# Design review: an antibody Fv against a bacterial DUF1902 domain-containing protein

Target sequence: METIINIHIEKLPEGVYLATSEDIQGLVAQGRTISETLEIARDVAKKLIEAGQKNDNKEVHVQDSFDYPLVVGM

Starting Fv: VH: QVQLVQSGAEVKKPGSSVKVSCKASGYTDELYTDSWVRQAPGQGLEYLGIIIPLVDQINYNEKFKGRVTITADKSTSTAYMELSSLRSEDTAVYYCARHRIQIFDKGKDTNVWGQGTMVTVSS VL: DVVMTQSPLSLPVTLGQPASISCRSSQSLVRYGGNTYLYWFQQRPGQSPRRLIYKASNRDSGVPDRFSGSGSGTDFTLKISRVEAEDVGVYYCMQDLHLHITFGQGTKLEIK

Backbone model:
Amino acid sequence: METIINIHIEKLPEGVYLATSEDIQGLVAQGRTISETLEIARDVAKKLIEAGQKNDNKEVHVQDSFDYPLVVGM
Amino acid sequence: QVQLVQSGAEVKKPGSSVKVSCKASGYTDELYTDSWVRQAPGQGLEYLGIIIPLVDQINYNEKFKGRVTITADKSTSTAYMELSSLRSEDTAVYYCARHRIQIFDKGKDTNVWGQGTMVTVSS
Amino acid sequence: DVVMTQSPLSLPVTLGQPASISCRSSQSLVRYGGNTYLYWFQQRPGQSPRRLIYKASNRDSGVPDRFSGSGSGTDFTLKISRVEAEDVGVYYCMQDLHLHITFGQGTKLEIK
Repeated sequence: METIINIHIEKLPEGVYLATSEDIQGLVAQGRTISETLEIARDVAKKLIEAGQKNDNKEVHVQDSFDYPLVVGM
Repeated sequence: QVQLVQSGAEVKKPGSSVKVSCKASGYTDELYTDSWVRQAPGQGLEYLGIIIPLVDQINYNEKFKGRVTITADKSTSTAYMELSSLRSEDTAVYYCARHRIQIFDKGKDTNVWGQGTMVTVSS
Repeated sequence: DVVMTQSPLSLPVTLGQPASISCRSSQSLVRYGGNTYLYWFQQRPGQSPRRLIYKASNRDSGVPDRFSGSGSGTDFTLKISRVEAEDVGVYYCMQDLHLHITFGQGTKLEIK
């Protein structure tokens, strides 16, 4: 089962990327690249969402249609 | 309903280390952060670091990075903060605080503090 | 680091009168989703801090309605509509925007 969360990416002054989400309190991920940061964010989000479903017993909603920006490494 | 109970006061010599524990009791789930804050006598609040035990994520205040180690034992619902290379200016009350995390704005948003642990550093 | 600056640092108030505490951040605390990551804490003499307000304007459970938070961006205010004796203590603003939690200096509220 998949769910969609909104992620905000910022490049920090130190040159690393920071991912946060207002959909998931406590989701924070840092990485050297956007791709690495998104991988870490996905792993953290999965664990937090699964714990939320277990404790709050809520169904997760997946949109039928949406636009997705894809970051491609060169 | 959740209570945080910290370990007792400590008197330490410069150059040593101290490890403060923070045990949660009462109803709680896995969705929380534990943060550590200190307060020197007559001074304000100073952040040390935060841990999210479920995902083992830790963030430190850069001022203390290298001297502070924050860990957690999920099985006992206990967080730990260890401060090494102690100096007299580390004399303070050390607090733990727990925030309940919301997912998709669901669940209670709660904030609970431990009673504080006095750490005195003197020769 | 986000610097949090409180004003005033000392606030003597007559019982029953209003009190107002300002907090200014060195950068905006509003995220892209519109949430504001600003919090107010109360520390009574000899006690641990207690959260009063979360996300700029929401009162925590059990906090009297004489307390209110307002502001956005970089300028925030905690108001007490009628100060009571139990309100004596130090008030802190706090931000948790980039996981680098910082507190204001504190405002000591006293009854004159």

The site on this DUF1902 protein combines a largely hydrophobic helix face (Val44, Leu48, Ile49), a loop running from acidic Glu22 and Asp23 to Val28, and a strand bearing His8 and Glu10. Binder residues carry H: or L: for the heavy or light chain, numbered sequentially along each; target residues have no prefix.

All structures are predicted, and all verdicts on binding come from computed interface scores rather than measurements. Each step modifies the baseline, the best design so far.

## 1. H:Leu54→Val and L:Gly33→Asn

H:Leu54 rests against Lys47 and Leu48, while the L:Gly33 backbone hydrogen-bonds to Glu22. The variant is inferior by the score. Valine only grazes the helix, and asparagine touches Glu22 without that bond. Either shorter reach or the missing bond could be responsible.

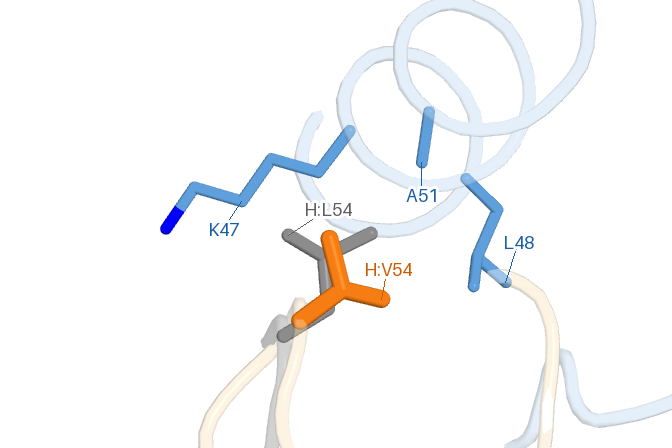
H:Leu54→Val beside Lys47, Leu48 and Ala51, with the old side chain gray, the new orange and target residues blue. Here and below, any dashes link polar atoms that lie close in one sampled model; the text follows the consensus of the predictions, so the two can differ.

## 2. H:Ile52→Leu and L:Leu99→Asn

H:Ile52 contacts Gly26, and L:Leu99 contacts Val28. The score is essentially unchanged, so the baseline stays. H:Leu52 shifts to Leu48, which H:Val55 releases, and asparagine hardly reaches Val28. Neither original contact appears essential.

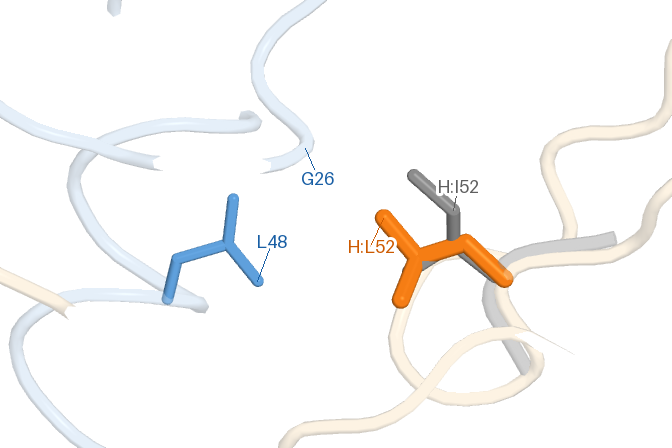
H:Ile52→Leu with Gly26 and Leu48.

## 3. H:Glu30→Tyr and L:Asn35→His

H:Glu30 skims Ala51, Lys54 and Asn55; L:Asn35 hydrogen-bonds to Glu22. This pair scores about level with the baseline and is not kept. Tyrosine finds no stable partner, while histidine engages Glu22 through backbone and side chain, without evident net benefit.

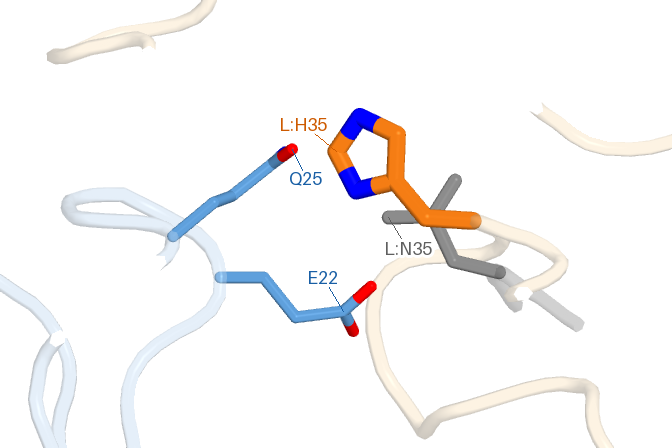
L:Asn35→His with Glu22 and Gln25.

## 4. H:Leu54→His and L:Tyr32→Leu

H:Leu54 lies on Lys47 and Leu48, and L:Tyr32 on His8. By the score, the result is inferior. Its placement on the target is uncertain, so new contacts cannot be read. A polar ring may suit the helix less well than leucine.

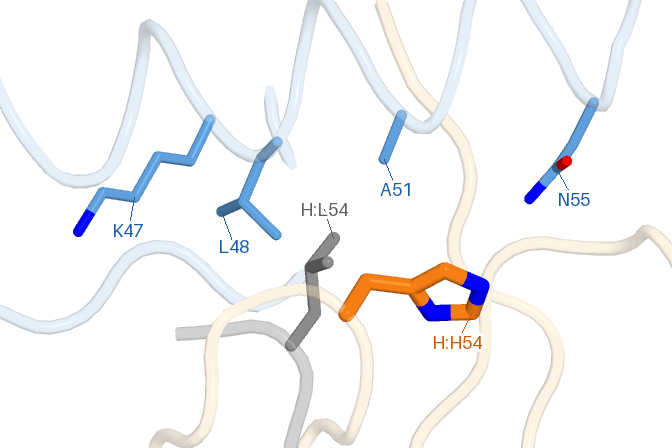
H:Leu54→His with Lys47, Leu48, Ala51 and Asn55.

## 5. H:Ile101→Ala and L:Tyr32→Ala

H:Ile101, in CDR-H3, meets Gln25; L:Tyr32, in CDR-L1, meets His8. The double alanine is far inferior by the score, and no reliable complex emerges. Lost packing surface is a plausible cause, but the changes cannot be separated.

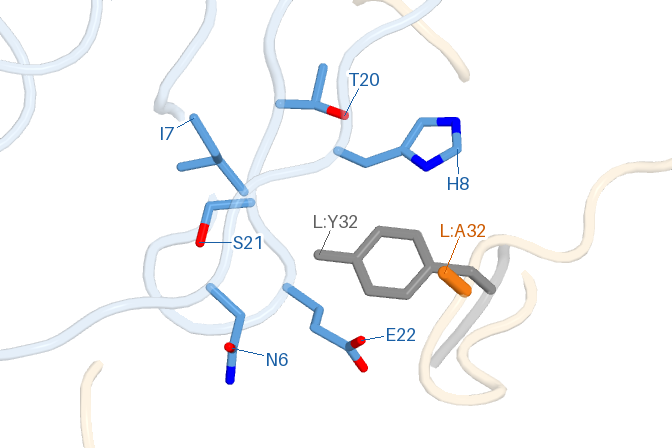
L:Tyr32→Ala near Asn6, His8 and Glu22.

## 6. H:Leu54→Ile and H:Phe104→Ile

H:Leu54 touches Lys47 and Leu48. H:Phe104 sits against Ile5 and Asp23, pairing backbones with the latter. The score marks this variant as inferior. H:Ile104 retains Ile5 and the backbone bond but loses packing against Asp23, while H:Ile54 only brushes the helix. As in step 1, branching near the backbone may fit H:54 poorly.

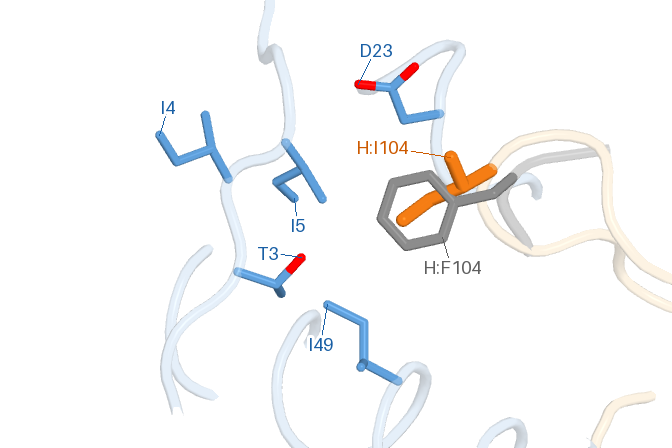
H:Phe104→Ile near Ile5, Asp23 and Ile49.

## 7. H:Leu31→Gly and L:Asn35→Asp

H:Leu31 covers Leu48 and Ala51, and L:Asn35 hydrogen-bonds to Glu22. The outcome is far inferior by the score, with no dependable binding geometry. Glycine removes a hydrophobic side chain and aspartate puts negative charge near Glu22; either could hurt.

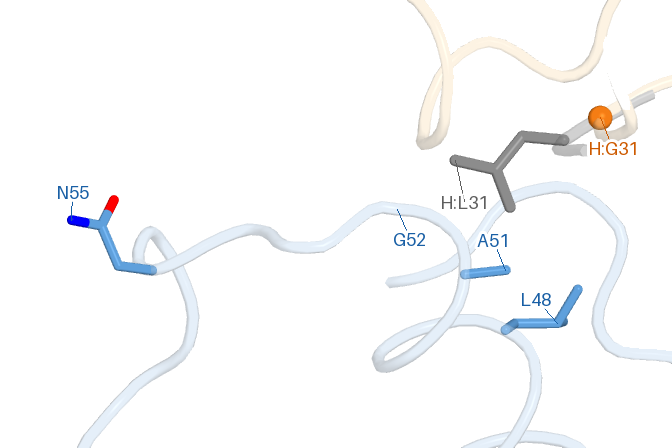
H:Leu31→Gly with Leu48, Ala51, Gly52 and Asn55.

## 8. H:Gln57→Ile and L:Gly33→Lys

H:Gln57 hydrogen-bonds to the Val28 backbone and touches Val44; L:Gly33 bonds to Glu22 through its own backbone. This design is superior by the score and becomes the baseline.

Isoleucine trades the hydrogen bond for packing against both valines. Lysine keeps the Glu22 bond and adds a salt bridge to Asp23. Nearby, H:Phe104 gains Ile24 and L:Tyr32 gains Asn6. Both changes match their surroundings, hydrophobic with hydrophobic and positive with negative, so both may contribute.

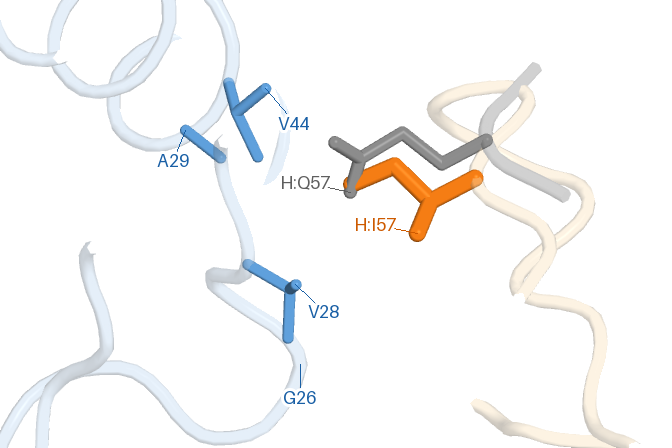
H:Gln57→Ile with Gly26, Val28, Ala29 and Val44.

## 9. H:Val55→Tyr and H:His99→Val

H:Val55 nestles among Val44, Lys47 and Leu48, whereas H:His99 scarcely meets Gln25. Against the new baseline, the pair scores as far inferior. The Fv cannot be placed reliably. Tyrosine may crowd the helix, or the histidine may have been supporting CDR-H3.

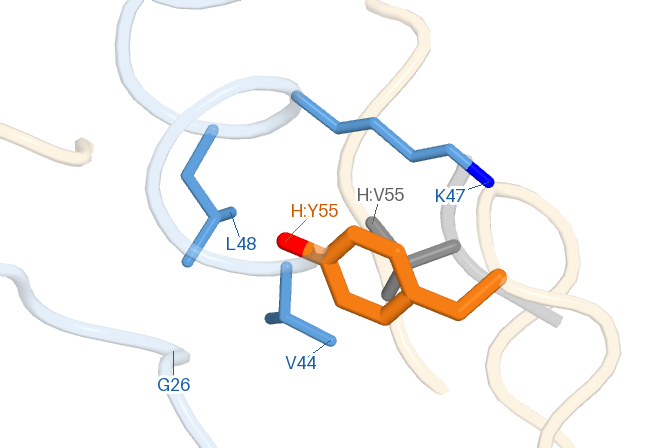
H:Val55→Tyr with Gly26, Val44, Lys47 and Leu48.

## 10. H:Leu54→Ser and L-chain-independent H:Lys106→His

H:Leu54 now leans on Leu48, and H:Lys106 has no consistent partner. The changes prove inferior by the score. Serine barely reaches the helix, histidine grazes Glu59, and H:Ile103 loses Leu48 and Ile49. A small polar residue at H:54 may loosen the shared hydrophobic patch.

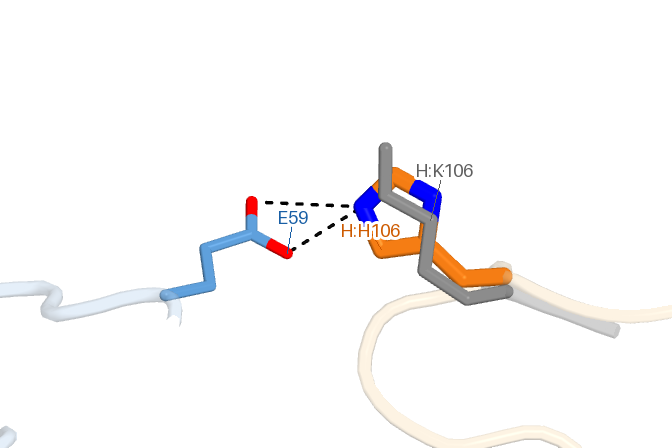
H:Lys106→His with Glu59.

## 11. H:Leu54→His and L:Tyr32→Trp

H:Leu54 contacts Leu48; L:Tyr32 packs and hydrogen-bonds at Asn6 and Glu22. This combination is inferior by the score. Tryptophan spreads across Ile7, His8 and Glu22, while histidine meets Ala51 instead of Leu48. Every replacement of H:Leu54 accompanies a decline, suggesting leucine fits best, though none is tested alone.

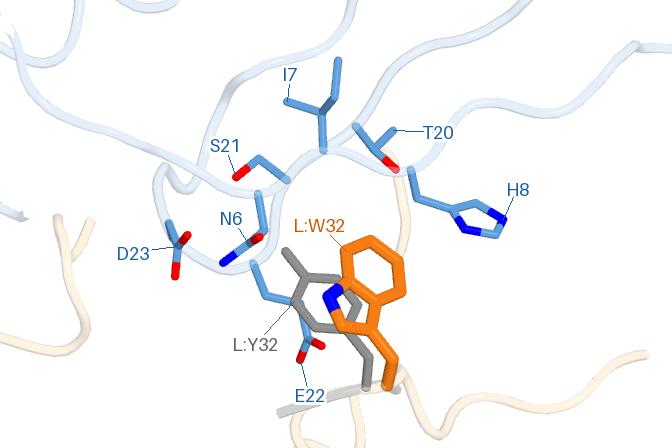
L:Tyr32→Trp near Asn6, Ile7, His8 and Glu22.

## 12. H:Glu30→Gln and H:Ile52→Leu

In this baseline H:Glu30 forms a salt bridge with Lys54, and H:Ile52 touches Gly26. The score hardly moves, and neither change is kept. Leucine preserves the Gly26 contact, while glutamine gives up the bridge, which therefore seems to contribute little.

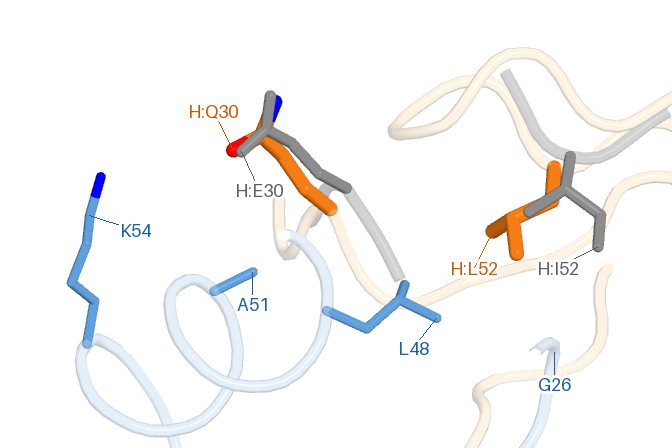
H:Ile52→Leu and H:Glu30→Gln with Gly26, Leu48, Ala51 and Lys54.

## 13. H:Leu31→Tyr and H:Phe104→Tyr

H:Leu31 lies against Leu48 and Ala51; H:Phe104 contacts Ile5, Asp23, Ile24 and Ile49. The two tyrosines are far inferior by the score and yield no trustworthy arrangement. Extra bulk at H:31, or a hydroxyl in the mostly nonpolar surroundings of H:104, could explain this.

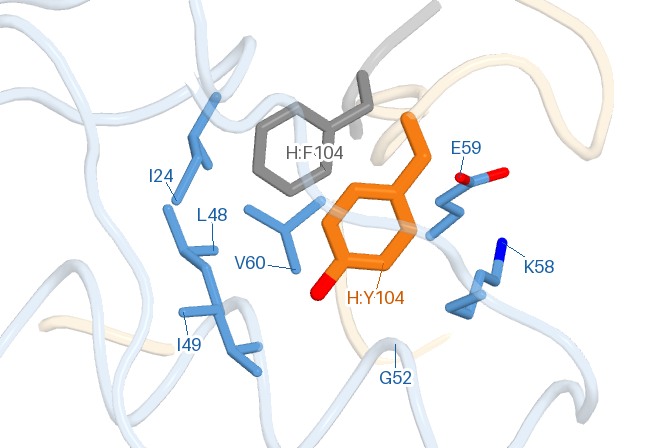
H:Phe104→Tyr near Ile24, Leu48, Ile49 and Glu59.

## 14. H:Ile57→Val and H:Ile101→Gln

H:Ile57 spans Val28 and Val44, and H:Ile101 rests on Gln25. By the score this variant is far inferior, and its docking is unresolved. Together with step 5, it hints that H:101 needs a substantial hydrophobic side chain.

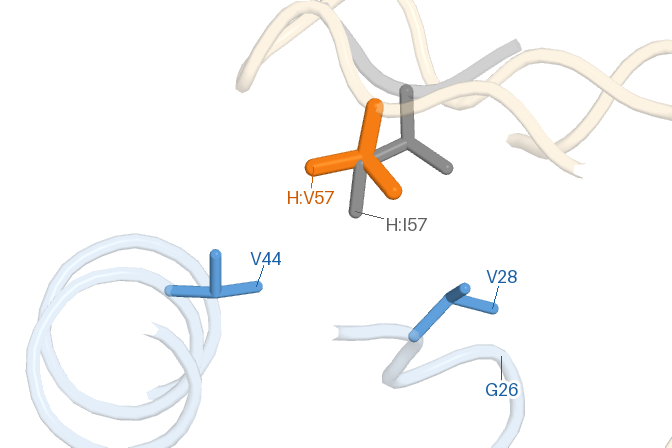
H:Ile57→Val with Gly26, Val28 and Val44.

## 15. L:Tyr32→Gly and L:Leu99→Arg

L:Tyr32 engages Asn6 and Glu22, while L:Leu99 touches Val28. The result is superior by the score, and both changes enter the baseline.

Glycine keeps only the backbone bond to Glu22. Arginine reaches Leu12 and forms a salt bridge with Glu14, while H:Ile101 moves from Gln25 to Leu48. The new charge pair plausibly helps, and the tyrosine ring appears dispensable here despite its contacts.

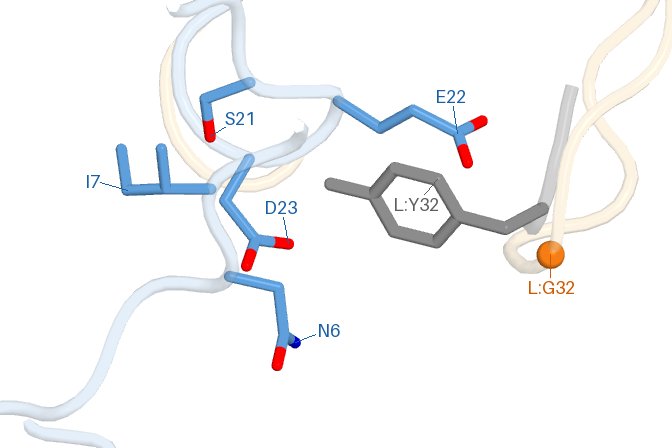
L:Tyr32→Gly near Asn6, Ile7 and Glu22.

## 16. H:Ile101→Thr and L:Arg99→Met

H:Ile101 sits on Leu48, and L:Arg99 engages Leu12 and Glu14. Replacing them gives a design far inferior by the score. Threonine hydrogen-bonds to the Gln25 backbone, methionine settles on Thr20 and Val28, and H:Asp105 loses its Gln25 bond. The new contacts apparently cannot repay the lost salt bridge and helix packing.

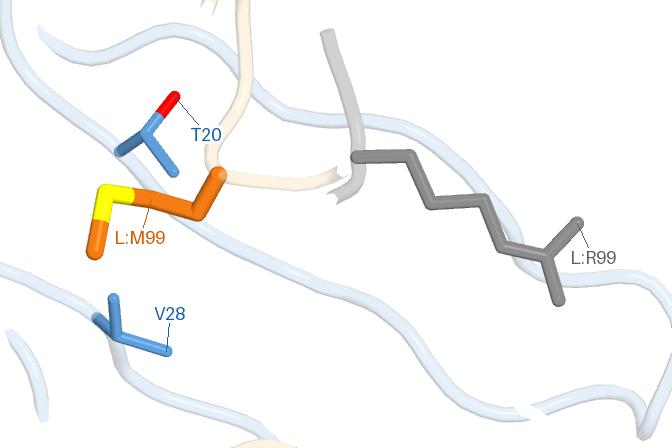
L:Arg99→Met with Thr20 and Val28, the old binder overlaid on the new pose.

## 17. H:Ile57→Val and L:Ile101→Pro

H:Ile57 contacts Val28 and Val44; L:Ile101, in CDR-L3, makes no lasting target contact. The pair is superior by the score and is carried forward.

Valine keeps both partners, and proline stays off the target, yet L:Arg99 gains a salt bridge to Glu10. Proline may shape the loop that presents the arginine, although direct contacts do not explain the gain. Valine's acceptance here also points toward H:Ile101→Gln as the problem in step 14.

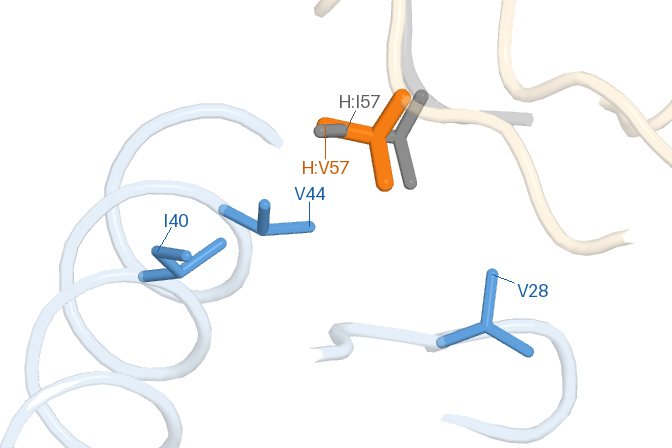
H:Ile57→Val with Val28, Ile40 and Val44.

## 18. H:Ile103→Lys and L:Lys33→His

H:Ile103 sits among Ile24, Leu48 and Ile49, while L:Lys33 bonds to Glu22 and pairs with Asp23. The score rates this design far inferior, and no convincing complex is predicted. Burying a charge among hydrophobic residues is probably costly, and mostly neutral histidine is a poor salt-bridge partner.

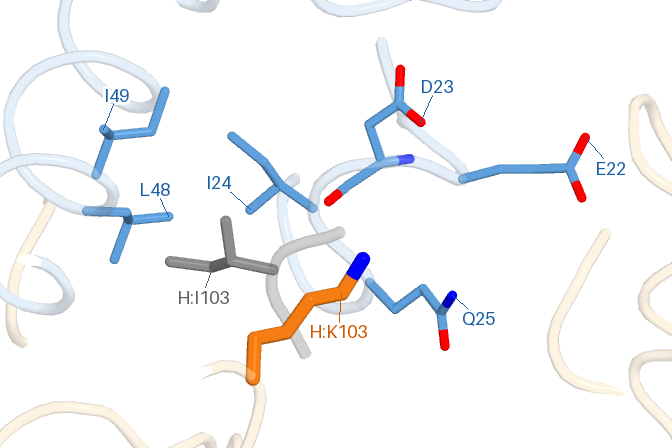
H:Ile103→Lys near Ile24, Leu48 and Ile49, the variant overlaid on the earlier design's pose.

## The resulting design

The best design comes from step 17. It carries H:Gln57→Val, L:Tyr32→Gly, L:Gly33→Lys, L:Leu99→Arg and L:Ile101→Pro. It is far superior to the start by the score, with a confidently predicted interface.

Final Fv: VH: QVQLVQSGAEVKKPGSSVKVSCKASGYTDELYTDSWVRQAPGQGLEYLGIIIPLVDVINYNEKFKGRVTITADKSTSTAYMELSSLRSEDTAVYYCARHRIQIFDKGKDTNVWGQGTMVTVSS VL: DVVMTQSPLSLPVTLGQPASISCRSSQSLVRGKGNTYLYWFQQRPGQSPRRLIYKASNRDSGVPDRFSGSGSGTDFTLKISRVEAEDVGVYYCMQDLHRHPTFGQGTKLEIK

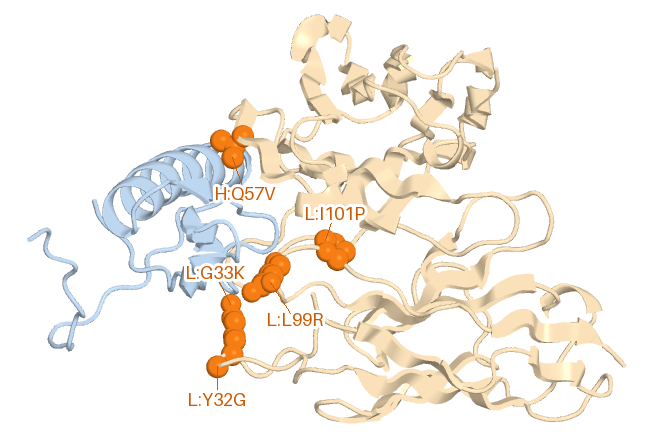
The final complex, target pale blue and binder pale orange, with side chains that differ from the start as orange spheres.

## What this target wants

The predictions favor closely fitting aliphatic side chains on the helix: H:Leu31, H:Leu54, H:Ile101 and H:Ile103 around Leu48, with H:Val55 and valine or isoleucine at H:57 against Val44. H:Gln102 and H:Phe104 pair backbones with Gln25 and Asp23, and the phenylalanine also covers Ile5.

On the light chain, they favor positive charge facing the acidic residues: L:Lys33 at Glu22 and Asp23, and L:Arg99 toward Glu10 or Glu14. Glycine at L:32 and proline at L:101 suit this arrangement, while H:30 and H:52 tolerate the substitutions tried.

Because changes come in pairs, individual preferences remain inferences. The predictions argue against shrinking the residues around Leu48 or making them polar, placing tyrosine at H:31, H:55 or H:104, adding negative charge beside Glu22, and burying a charge at H:103.